Target sequence, a GNAT family N-acetyltransferase from Actinomycetes: MPDAPSVFADYQPEPHSRPDAAAPTLVEATAADVAGLAELQTSARGGLVTEWAARIGRAVGRERNAVVVARVGQELAGYATVAHLAEHPDDHAPAGYYLVGVTVAAGWRRRGIGTALTRWRMDWAWQHGPDVWCFVSAANPASIDMHLELGFTELRRGPQFQGITFSGQEGVLLRARRSA

Starting design, a 65-residue minibinder: QFNFDPQEILFLLYLYVDEDEEEDEEKELTFTFPLEDGGSVTVILKVTTKKGGFITVKEVEEIKN

In silico complex, binder last:
């Protein structure tokens, strides 16, 4: 019997669902957003809100990086990051803009917030270069399919990308090119 | 790898590692995630950093509480 079911979901861009709430507003974060993002991150991941605030605040100020915030009305529904990463010396995942992370508030999951954050990040990355990159587990076909629907194509599979090791299974390196 | 979303792990690393490391340095990053049933899980990532801010995950340990 599995002794310890995972409490962490695979990456799941939100599938299309019935619209039943106001559409989100997506804007790039500023320093004014950091406290709210730290509280959301602490609610989602535990830890100390002051530590998250310091780290998120540093990310908001980084060059070649964007933190996007989704709100519905005044309520924080989620946020996500896209950032330039250099070619990794161990696994040779290419240099470029990567989808780095996404957090959707528990009450807003499965309402398209994650997909909206991903499209925003793709559009943002394409203002800065021709490609956006990500990687997913081969064991998560729903995530693969969602990224393919967003315009990503699979380039290769391997045991490690950008330092993330896929023990016992493969990672899938994906790229979405800007339309000419 | 565990059942974490790879992009989530990348984000945790992106937030926590010092870009200016001169040589390999081992660090432990600790995160605690609440479970819906009232318990929690603690995840410990043992990582190395290299000059230029590169990160490689060496070990992941999961402790259910």
């Amino acid at each position: 019997m599995p002794d310890a079911p995972s409490v962490f979901a695979d990456y799941q861009p939100e599938p299309h669902s019935r619209p039943d709430a106001a559409a989100p507003t997506l804007v790039e974060a500023t320093a004014a957003d950091v406290a709210g993002l730290a509280e959301l991150q602490t609610s989602a991941r535990g830890g100390l809100v002051t530590e998250w605030a310091a780290r998120i605040g540093r990310a908001v100020g980084r060059e070649r990086n964007a933190v996007v915030v989704a709100r519905v009305g005044q309520e924080l529904a989620g946020y996500a990051t896209v950032a330039h990463l250099a070619e990794h010396p161990d696994d040779h995942a290419p240099a470029g803009y990567y989808l780095v992370g996404v957090t959707v508030a528990a009450g807003w999951r499965r309402r398209g917030i994650g997909t909206a954050l991903t499209r925003w990040r793709m559009d943002w990355a394409w203002q800065h270069g021709p490609d956006v990159w990500c990687f997913v587990s081969a064991a998560n076909p729903a995530s693969i399919d969602m990224h393919l629907e967003l315009g990503f194509t699979e380039l290769r599979r391997g045991p490690q990308f950008q330092g993330i090791t896929f023990s016992g299974q493969e990672g899938v390196l994906l790229r979405a090119r800007r339309s000419a | 790898q565990f059942n974490f979303d790879p992009q989530e792990i990348l984000f945790l690393l992106y937030l926590y590692v010092d870009e200016d490391e001169e040589e390999d340095e081992e660090k432990e990053l600790t995160f605690t995630f609440p479970l819906e049933d009232g318990g929690s899980v603690t995840v410990i990532l043992k990582v190395t950093t290299k000059k230029g801010g590169f990160i490689t995950v060496k070990e992941v340990e999961e402790i259910k509480n």

The binder's helix lies along a largely hydrophobic site formed by the target's Trp52, Tyr79, Leu85, Val100, Phe135 and Ile164, with target Arg45, Arg55, Arg58 and Arg62 alongside. The binder's first strand passes target Arg45 and Trp52, while its third strand meets the target loops around His88 and Gly163. All structures and outcomes here are computed rather than measured, each effect coming from a comparison of how a model scores the predicted interfaces. Each candidate is built on the current lead, initially the starting design.

The first candidate changes Phe11 to Tyr and Tyr16 to Asp, both in the helix, and scores below the starting design. Tyr11 keeps the ring's contacts with target Tyr79, Thr81, Val100 and Gly101 and adds a hydrogen bond to Tyr79. Asp16 replaces an aromatic contact with target Arg55 by salt bridges to Arg55 and Arg58. The new polar bonds may not repay the cost of shedding water, though neither edit can be blamed alone. Both are dropped.

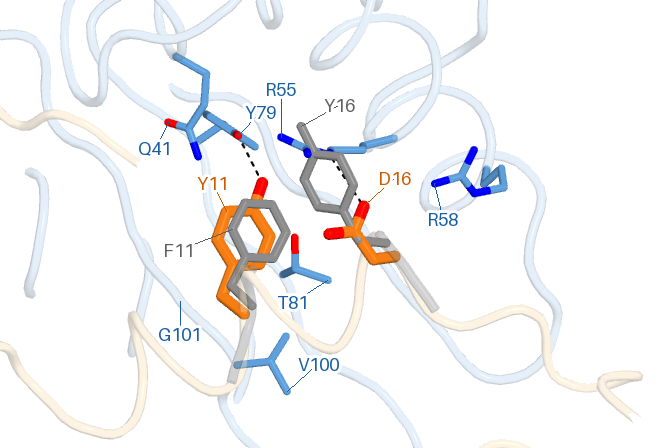
Phe11 to Tyr and Tyr16 to Asp, with old side chains in gray, new ones in orange, and target residues including Arg55, Arg58 and Tyr79 in blue. Each close-up shows one of several predicted models, with close polar atoms joined by dashes; a bond that most other predictions lack is treated as absent in the text.

Gln7 to Glu in the helix comes with Phe33 to Met in the first strand. By the model, this candidate is more likely to bind. Gln7 only grazes the target, whereas Glu7 settles against target Leu99, Val100 and Gly101, accepts a hydrogen bond from the Gly101 backbone and forms a salt bridge with Arg121. Met33 makes less contact with target Arg45 than the ring it replaces. The acid, similar in size to glutamine but able to pair with a positive charge, is the likelier source of the gain. Both edits enter the current lead.

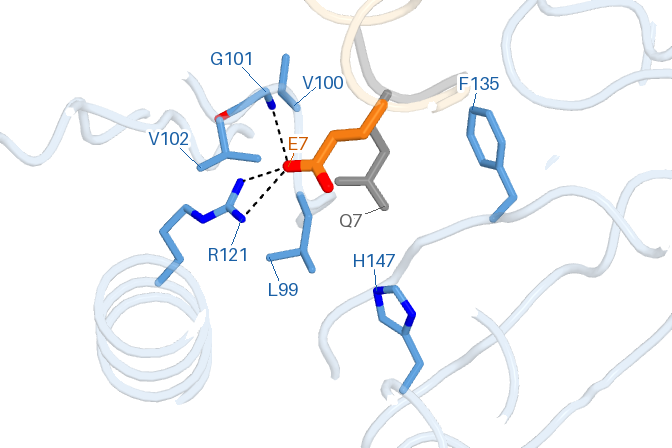
Gln7 to Glu, with target Leu99, Val100, Gly101 and Arg121.

With Leu12 to Trp in the helix and Lys50 to Arg in the second strand, the candidate scores level with the current lead. Leu12 rests on target Trp52, but the larger tryptophan only brushes that residue and Gln41. Arg50 preserves the salt bridge to target Asp90 and adds contact with Pro89. A small loss may offset a small gain, or neither edit may matter much. Neither is kept.

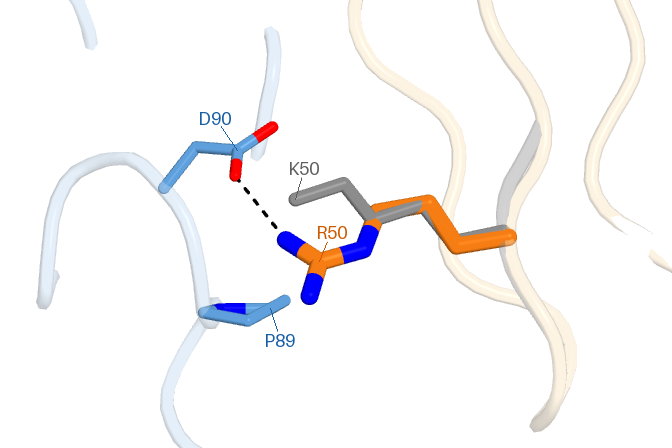
Lys50 to Arg beside target Pro89 and Asp90.

The next candidate combines Glu7 to Gln, Met33 to Tyr and, in the third strand, Thr56 to Val. It scores below the current lead. Gln7 hydrogen-bonds to target His147 and the Phe135 backbone, giving up the links to Gly101 and Arg121. Tyr33 puts a ring back against target Arg45. Val56 has threonine's shape without its hydroxyl, so the hydrogen bonds to target His88 and Asp90 disappear. Binder Lys50 also loses its salt bridge, and binder Leu13 leaves target Ile164. The lost polar pairings plausibly outweigh the additions, and the edits are discarded.

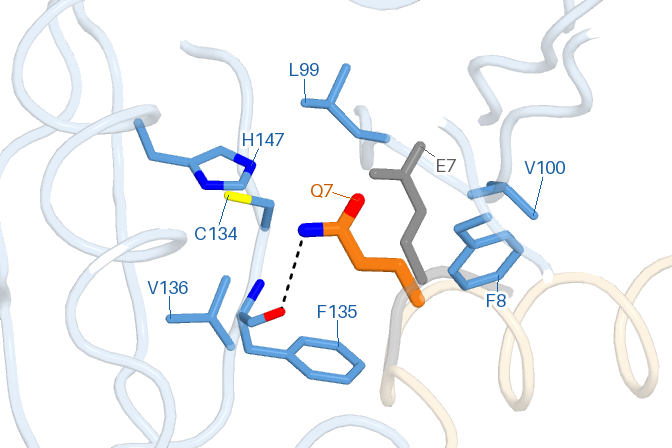
Glu7 to Gln, with target Leu99, Val100, Phe135 and His147.

Changing Tyr14 to Lys in the helix and Glu36 to Phe in a loop makes the design less likely to bind, by the model. Tyr14 lies against target Arg62, Ala83, Leu85 and Val100 and hydrogen-bonds to Arg62 and Asn65. Lysine retains only the Leu85 contact, and a thin, positive side chain probably suits this hydrophobic patch beside an arginine poorly. Glu36 has only a marginal contact with target Arg110, and Phe36 finds no lasting partner. The current lead stands.

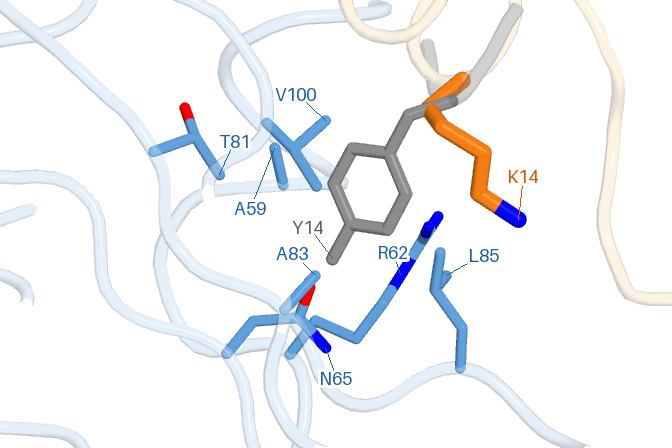
Tyr14 to Lys among target Arg62, Asn65, Ala83, Leu85 and Val100.

Glu7 to Gln is next combined with Val17 to Asp, in the loop after the helix, and Val57 to His, in the third strand. The candidate scores far below the current lead and is dropped. The model cannot place this binder reliably, so there are no new contacts to interpret. In the current lead, Glu7 pairs with target Arg121, Val17 sits at the edge of target Arg62, and the Val57 backbone hydrogen-bonds to target Gly163 and Thr165. Disturbing any of these could contribute.

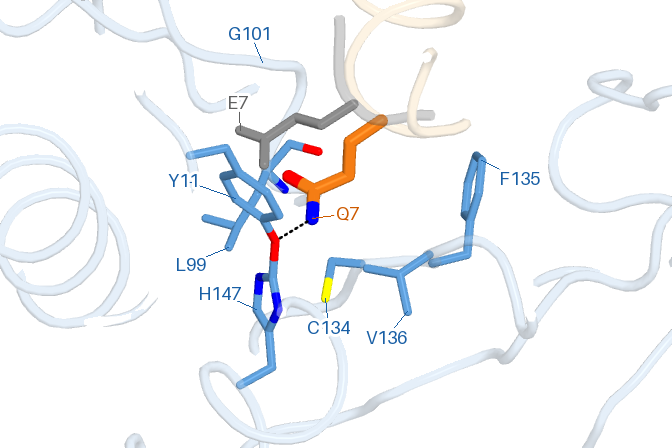
Glu7 to Gln, with target Leu99, Gly101, Phe135 and His147.

Phe2 to Trp near the N-terminus and Pro34 to Asp in the first strand leave the design about as likely to bind, by the model. Phe2 has no consistent partner, while Trp2 reaches target Ile164 and Thr165. Asp34 exchanges proline's contact with target Ala44 for a salt bridge to Arg109. The added contacts bring no clear benefit, perhaps because ordering a loose terminus has a cost and water competes for exposed charges. The edits are not carried forward.

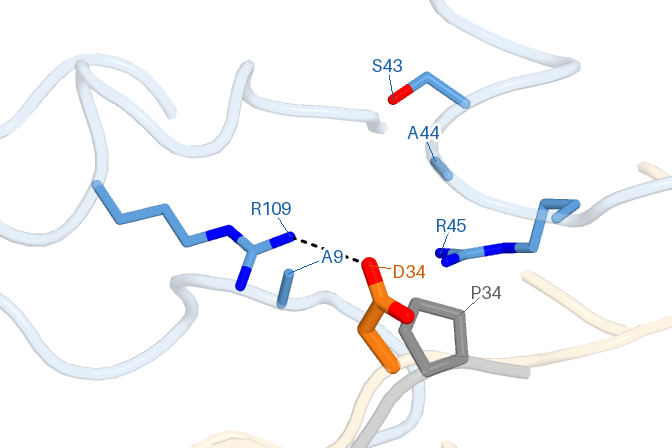
Pro34 to Asp near target Ala44, Arg45 and Arg109.

Three helix edits come together, Leu10 to Trp, Phe11 to Val and Leu15 to Phe, and the result scores below the current lead. Trp10 keeps leucine's contacts with target Leu85, Val100 and Phe135 and extends to Gln162 and Ile164. Phe15 adds target Ile56, Ala59 and Tyr79 to the existing Trp52 and Arg55. Val11, however, loses target Tyr79, Thr81 and Val100, including the backbone hydrogen bond to Val100, and binder Glu7 loses its hold on target Leu99 through Gly101. Redistributing bulk may shift the helix away from that target strand. None of the three is kept.

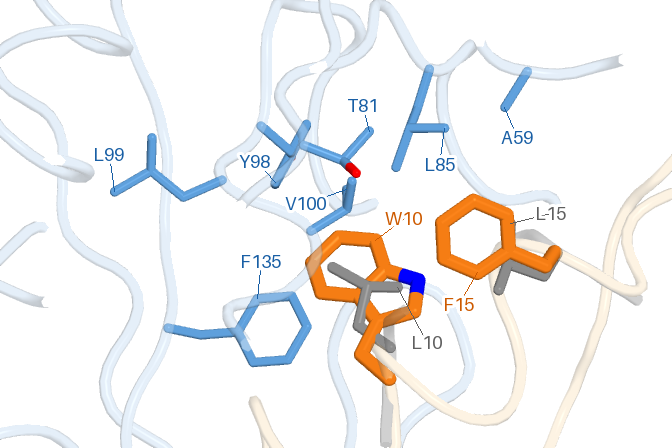
Leu15 to Phe and Leu10 to Trp, with target Ala59, Leu85, Val100 and Phe135.

A candidate with Tyr14 to Leu and Tyr16 to Met is far less likely to bind, by the model. Leu14 still meets target Leu85 and Val100, but loses the contacts with Arg62 and Ala83 and the hydrogen bonds to Arg62 and Asn65. Met16 hardly reaches target Arg55, and binder Leu15 loses its backbone hydrogen bond to that arginine. Flat aromatic rings lie well against arginine side chains, which may be why hydrophobic character alone falls short here. Both tyrosines stay.

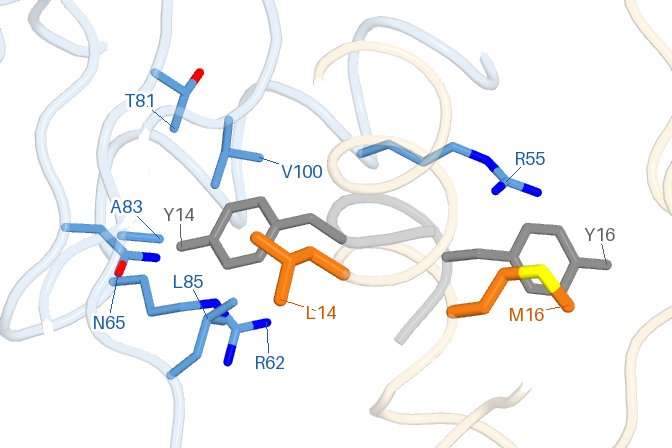
Tyr14 to Leu and Tyr16 to Met, with target Arg55, Arg62, Asn65 and Leu85.

Phe11 to Leu and Leu13 to Tyr, also in the helix, give a candidate that scores far below the current lead. Its placement is too uncertain for contacts to explain the result. Before the edits, Phe11 spans target Tyr79, Thr81, Val100 and Gly101, and Leu13 leans on target Ile164. Leucine may underfill the first space, or tyrosine may crowd the second. The pair is set aside.

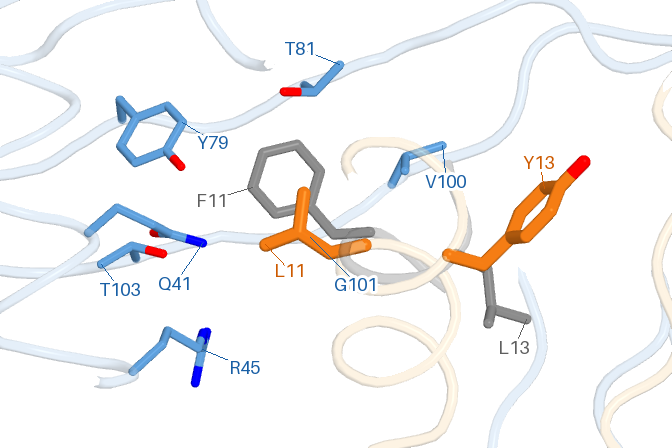
Phe11 to Leu and Leu13 to Tyr, with target Tyr79, Thr81, Val100 and Gly101.

Leu12 to Ile in the helix, Thr32 to Glu in the first strand and Glu36 to Asp in the following loop together score above the current lead. Ile12 maintains the contact with target Trp52. Glu32 keeps the backbone hydrogen bond to target Arg45 and now also lies against Arg45 and Gly46, while Asp36 has no persistent contact. Binder Tyr14 gains target Thr81 but loses its hydrogen bond to Asn65. A longer, acidic side chain beside Arg45 may help, although no salt bridge appears and the edit is not tested alone. All three are carried forward.

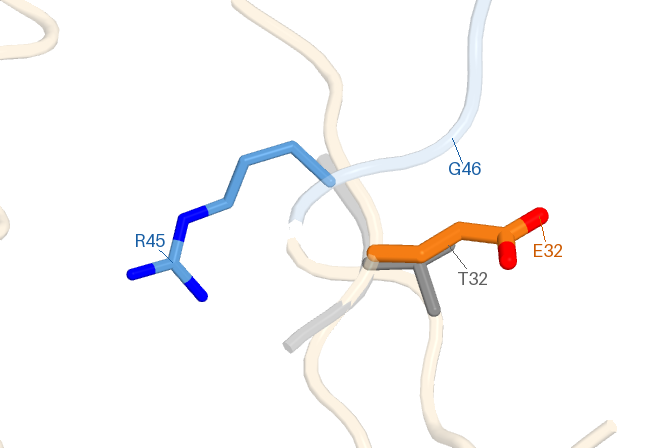
Thr32 to Glu beside target Arg45 and Gly46.

The next edits are Gln1 to Val at the N-terminus, Pro6 to Asp at the start of the helix and Met33 to Phe. By the model, this candidate is far less likely to bind. Position 1 has no stable contact in either form, and position 33 meets target Arg45 in both. Asp6 keeps proline's contacts with target Phe135, Val136 and Phe166 and adds a hydrogen bond to the Ser137 backbone. Elsewhere, binder Phe31 loses target Arg45. These modest changes do not account well for so large a drop, but burying a charge among hydrophobic residues and losing proline's rigidity are plausible costs. The current lead is unchanged.

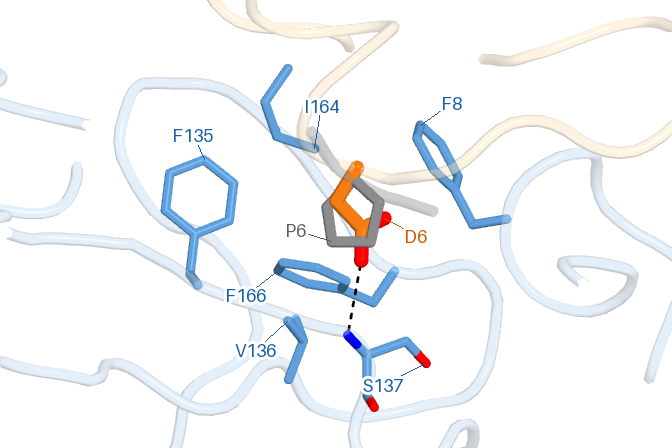
Pro6 to Asp among target Phe135, Val136, Ser137 and Phe166.

Phe4 to Val and Val17 to Ser, in the loops on either side of the helix, yield a candidate that scores above the current lead. Val4 gives up the ring's contact with target Phe8, and Ser17 makes the same backbone hydrogen bond to target Arg62 as valine. Binder Tyr14 regains its hydrogen bond to target Asn65. Contacts at the edited positions do not explain the gain, though smaller flanking residues may let the helix seat more easily. Both edits join the current lead.

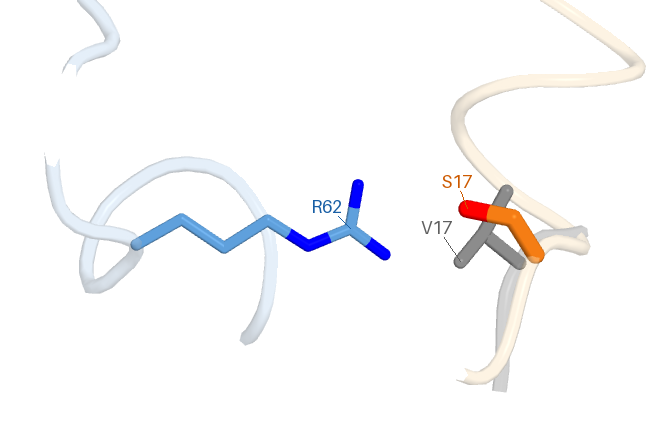
Val17 to Ser beside target Arg62.

With Glu7 to Tyr, Phe31 to Ala in the first strand and Phe54 to Ile in the third, the design scores far below the current lead. Tyr7 retains only target Leu99, losing the Gly101 hydrogen bond and the Arg121 salt bridge. Ala31 no longer reaches target Arg45, whereas Ile54 preserves the contacts with target Ala86, His88 and Pro89. The helix seems to shift, since binder Pro6 leaves target Phe135 and Val136 and binder Leu10 leaves target Leu85. Positions 7 and 31 are the likelier causes, and all three edits are dropped.

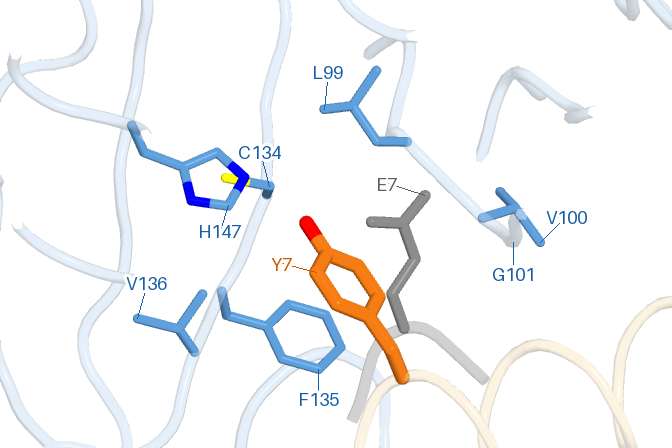
Glu7 to Tyr, with target Leu99, Val100, Gly101 and Phe135.

Pairing Phe2 to Met with Glu7 to Met makes the design far less likely to bind, by the model. Met2, replacing a residue with no regular partner, only skims target Gln169. Met7 lies against target Leu99, Cys134 and Phe135 but makes neither of glutamate's polar links to Gly101 and Arg121. With so little changing at position 2, this suggests that nonpolar packing cannot replace the acid at position 7. Neither edit is kept.

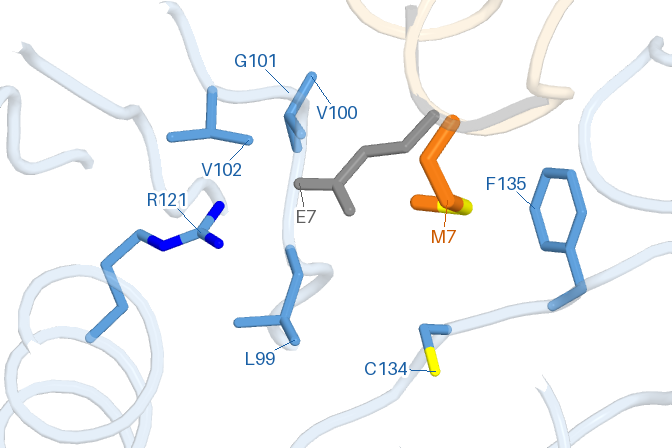
Glu7 to Met, with target Leu99, Gly101, Arg121, Cys134 and Phe135.

The best design overall carries Phe4 to Val, Gln7 to Glu, Leu12 to Ile, Val17 to Ser, Thr32 to Glu, Phe33 to Met and Glu36 to Asp. It scores far above the starting design, and its interface is predicted with confidence.

Final sequence: QFNVDPEEILFILYLYSDEDEEEDEEKELTFEMPLDDGGSVTVILKVTTKKGGFITVKEVEEIKN

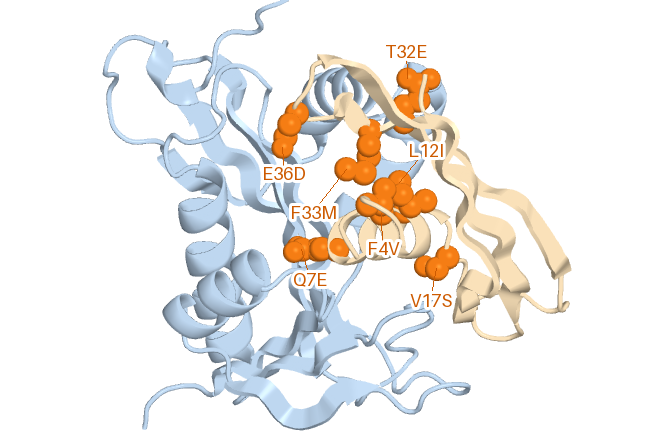
The final complex, with the target in pale blue, the binder in pale orange and the side chains that differ from the start as orange spheres.

For this target, the predictions favor a mostly hydrophobic helix face with a well-placed acid. Glu7 supplies that acid, pairing with target Arg121 and the Gly101 backbone. Around it, the favored design has Pro6 against target Phe135 and Phe166, Leu10 against Leu85 and Val100, and a plain phenyl ring at position 11 against Tyr79. Tyr14 offers both a ring for the target's Leu85 patch and hydrogen bonding near Arg62 and Asn65. Aliphatic residues at binder positions 9 and 13 cover target Ile164, those at 12 and 15 cover target Trp52, and binder Tyr16 lies against target Arg55.

The binder's strands support this helix. Phe31 and Glu32 join Glu8 around target Arg45, Lys50 and Thr56 provide a positive charge and a hydroxyl for target Asp90, and the third strand's backbone bonds to target His88, Gly163 and Thr165. Because every candidate carries several edits, the preferences at single positions remain inferences. Within that limit, the predictions argue against a neutral residue at position 7, an acid at 6, and replacing Phe11 or Tyr14. They also give no reason to add bulk or peripheral salt bridges simply to make more contacts.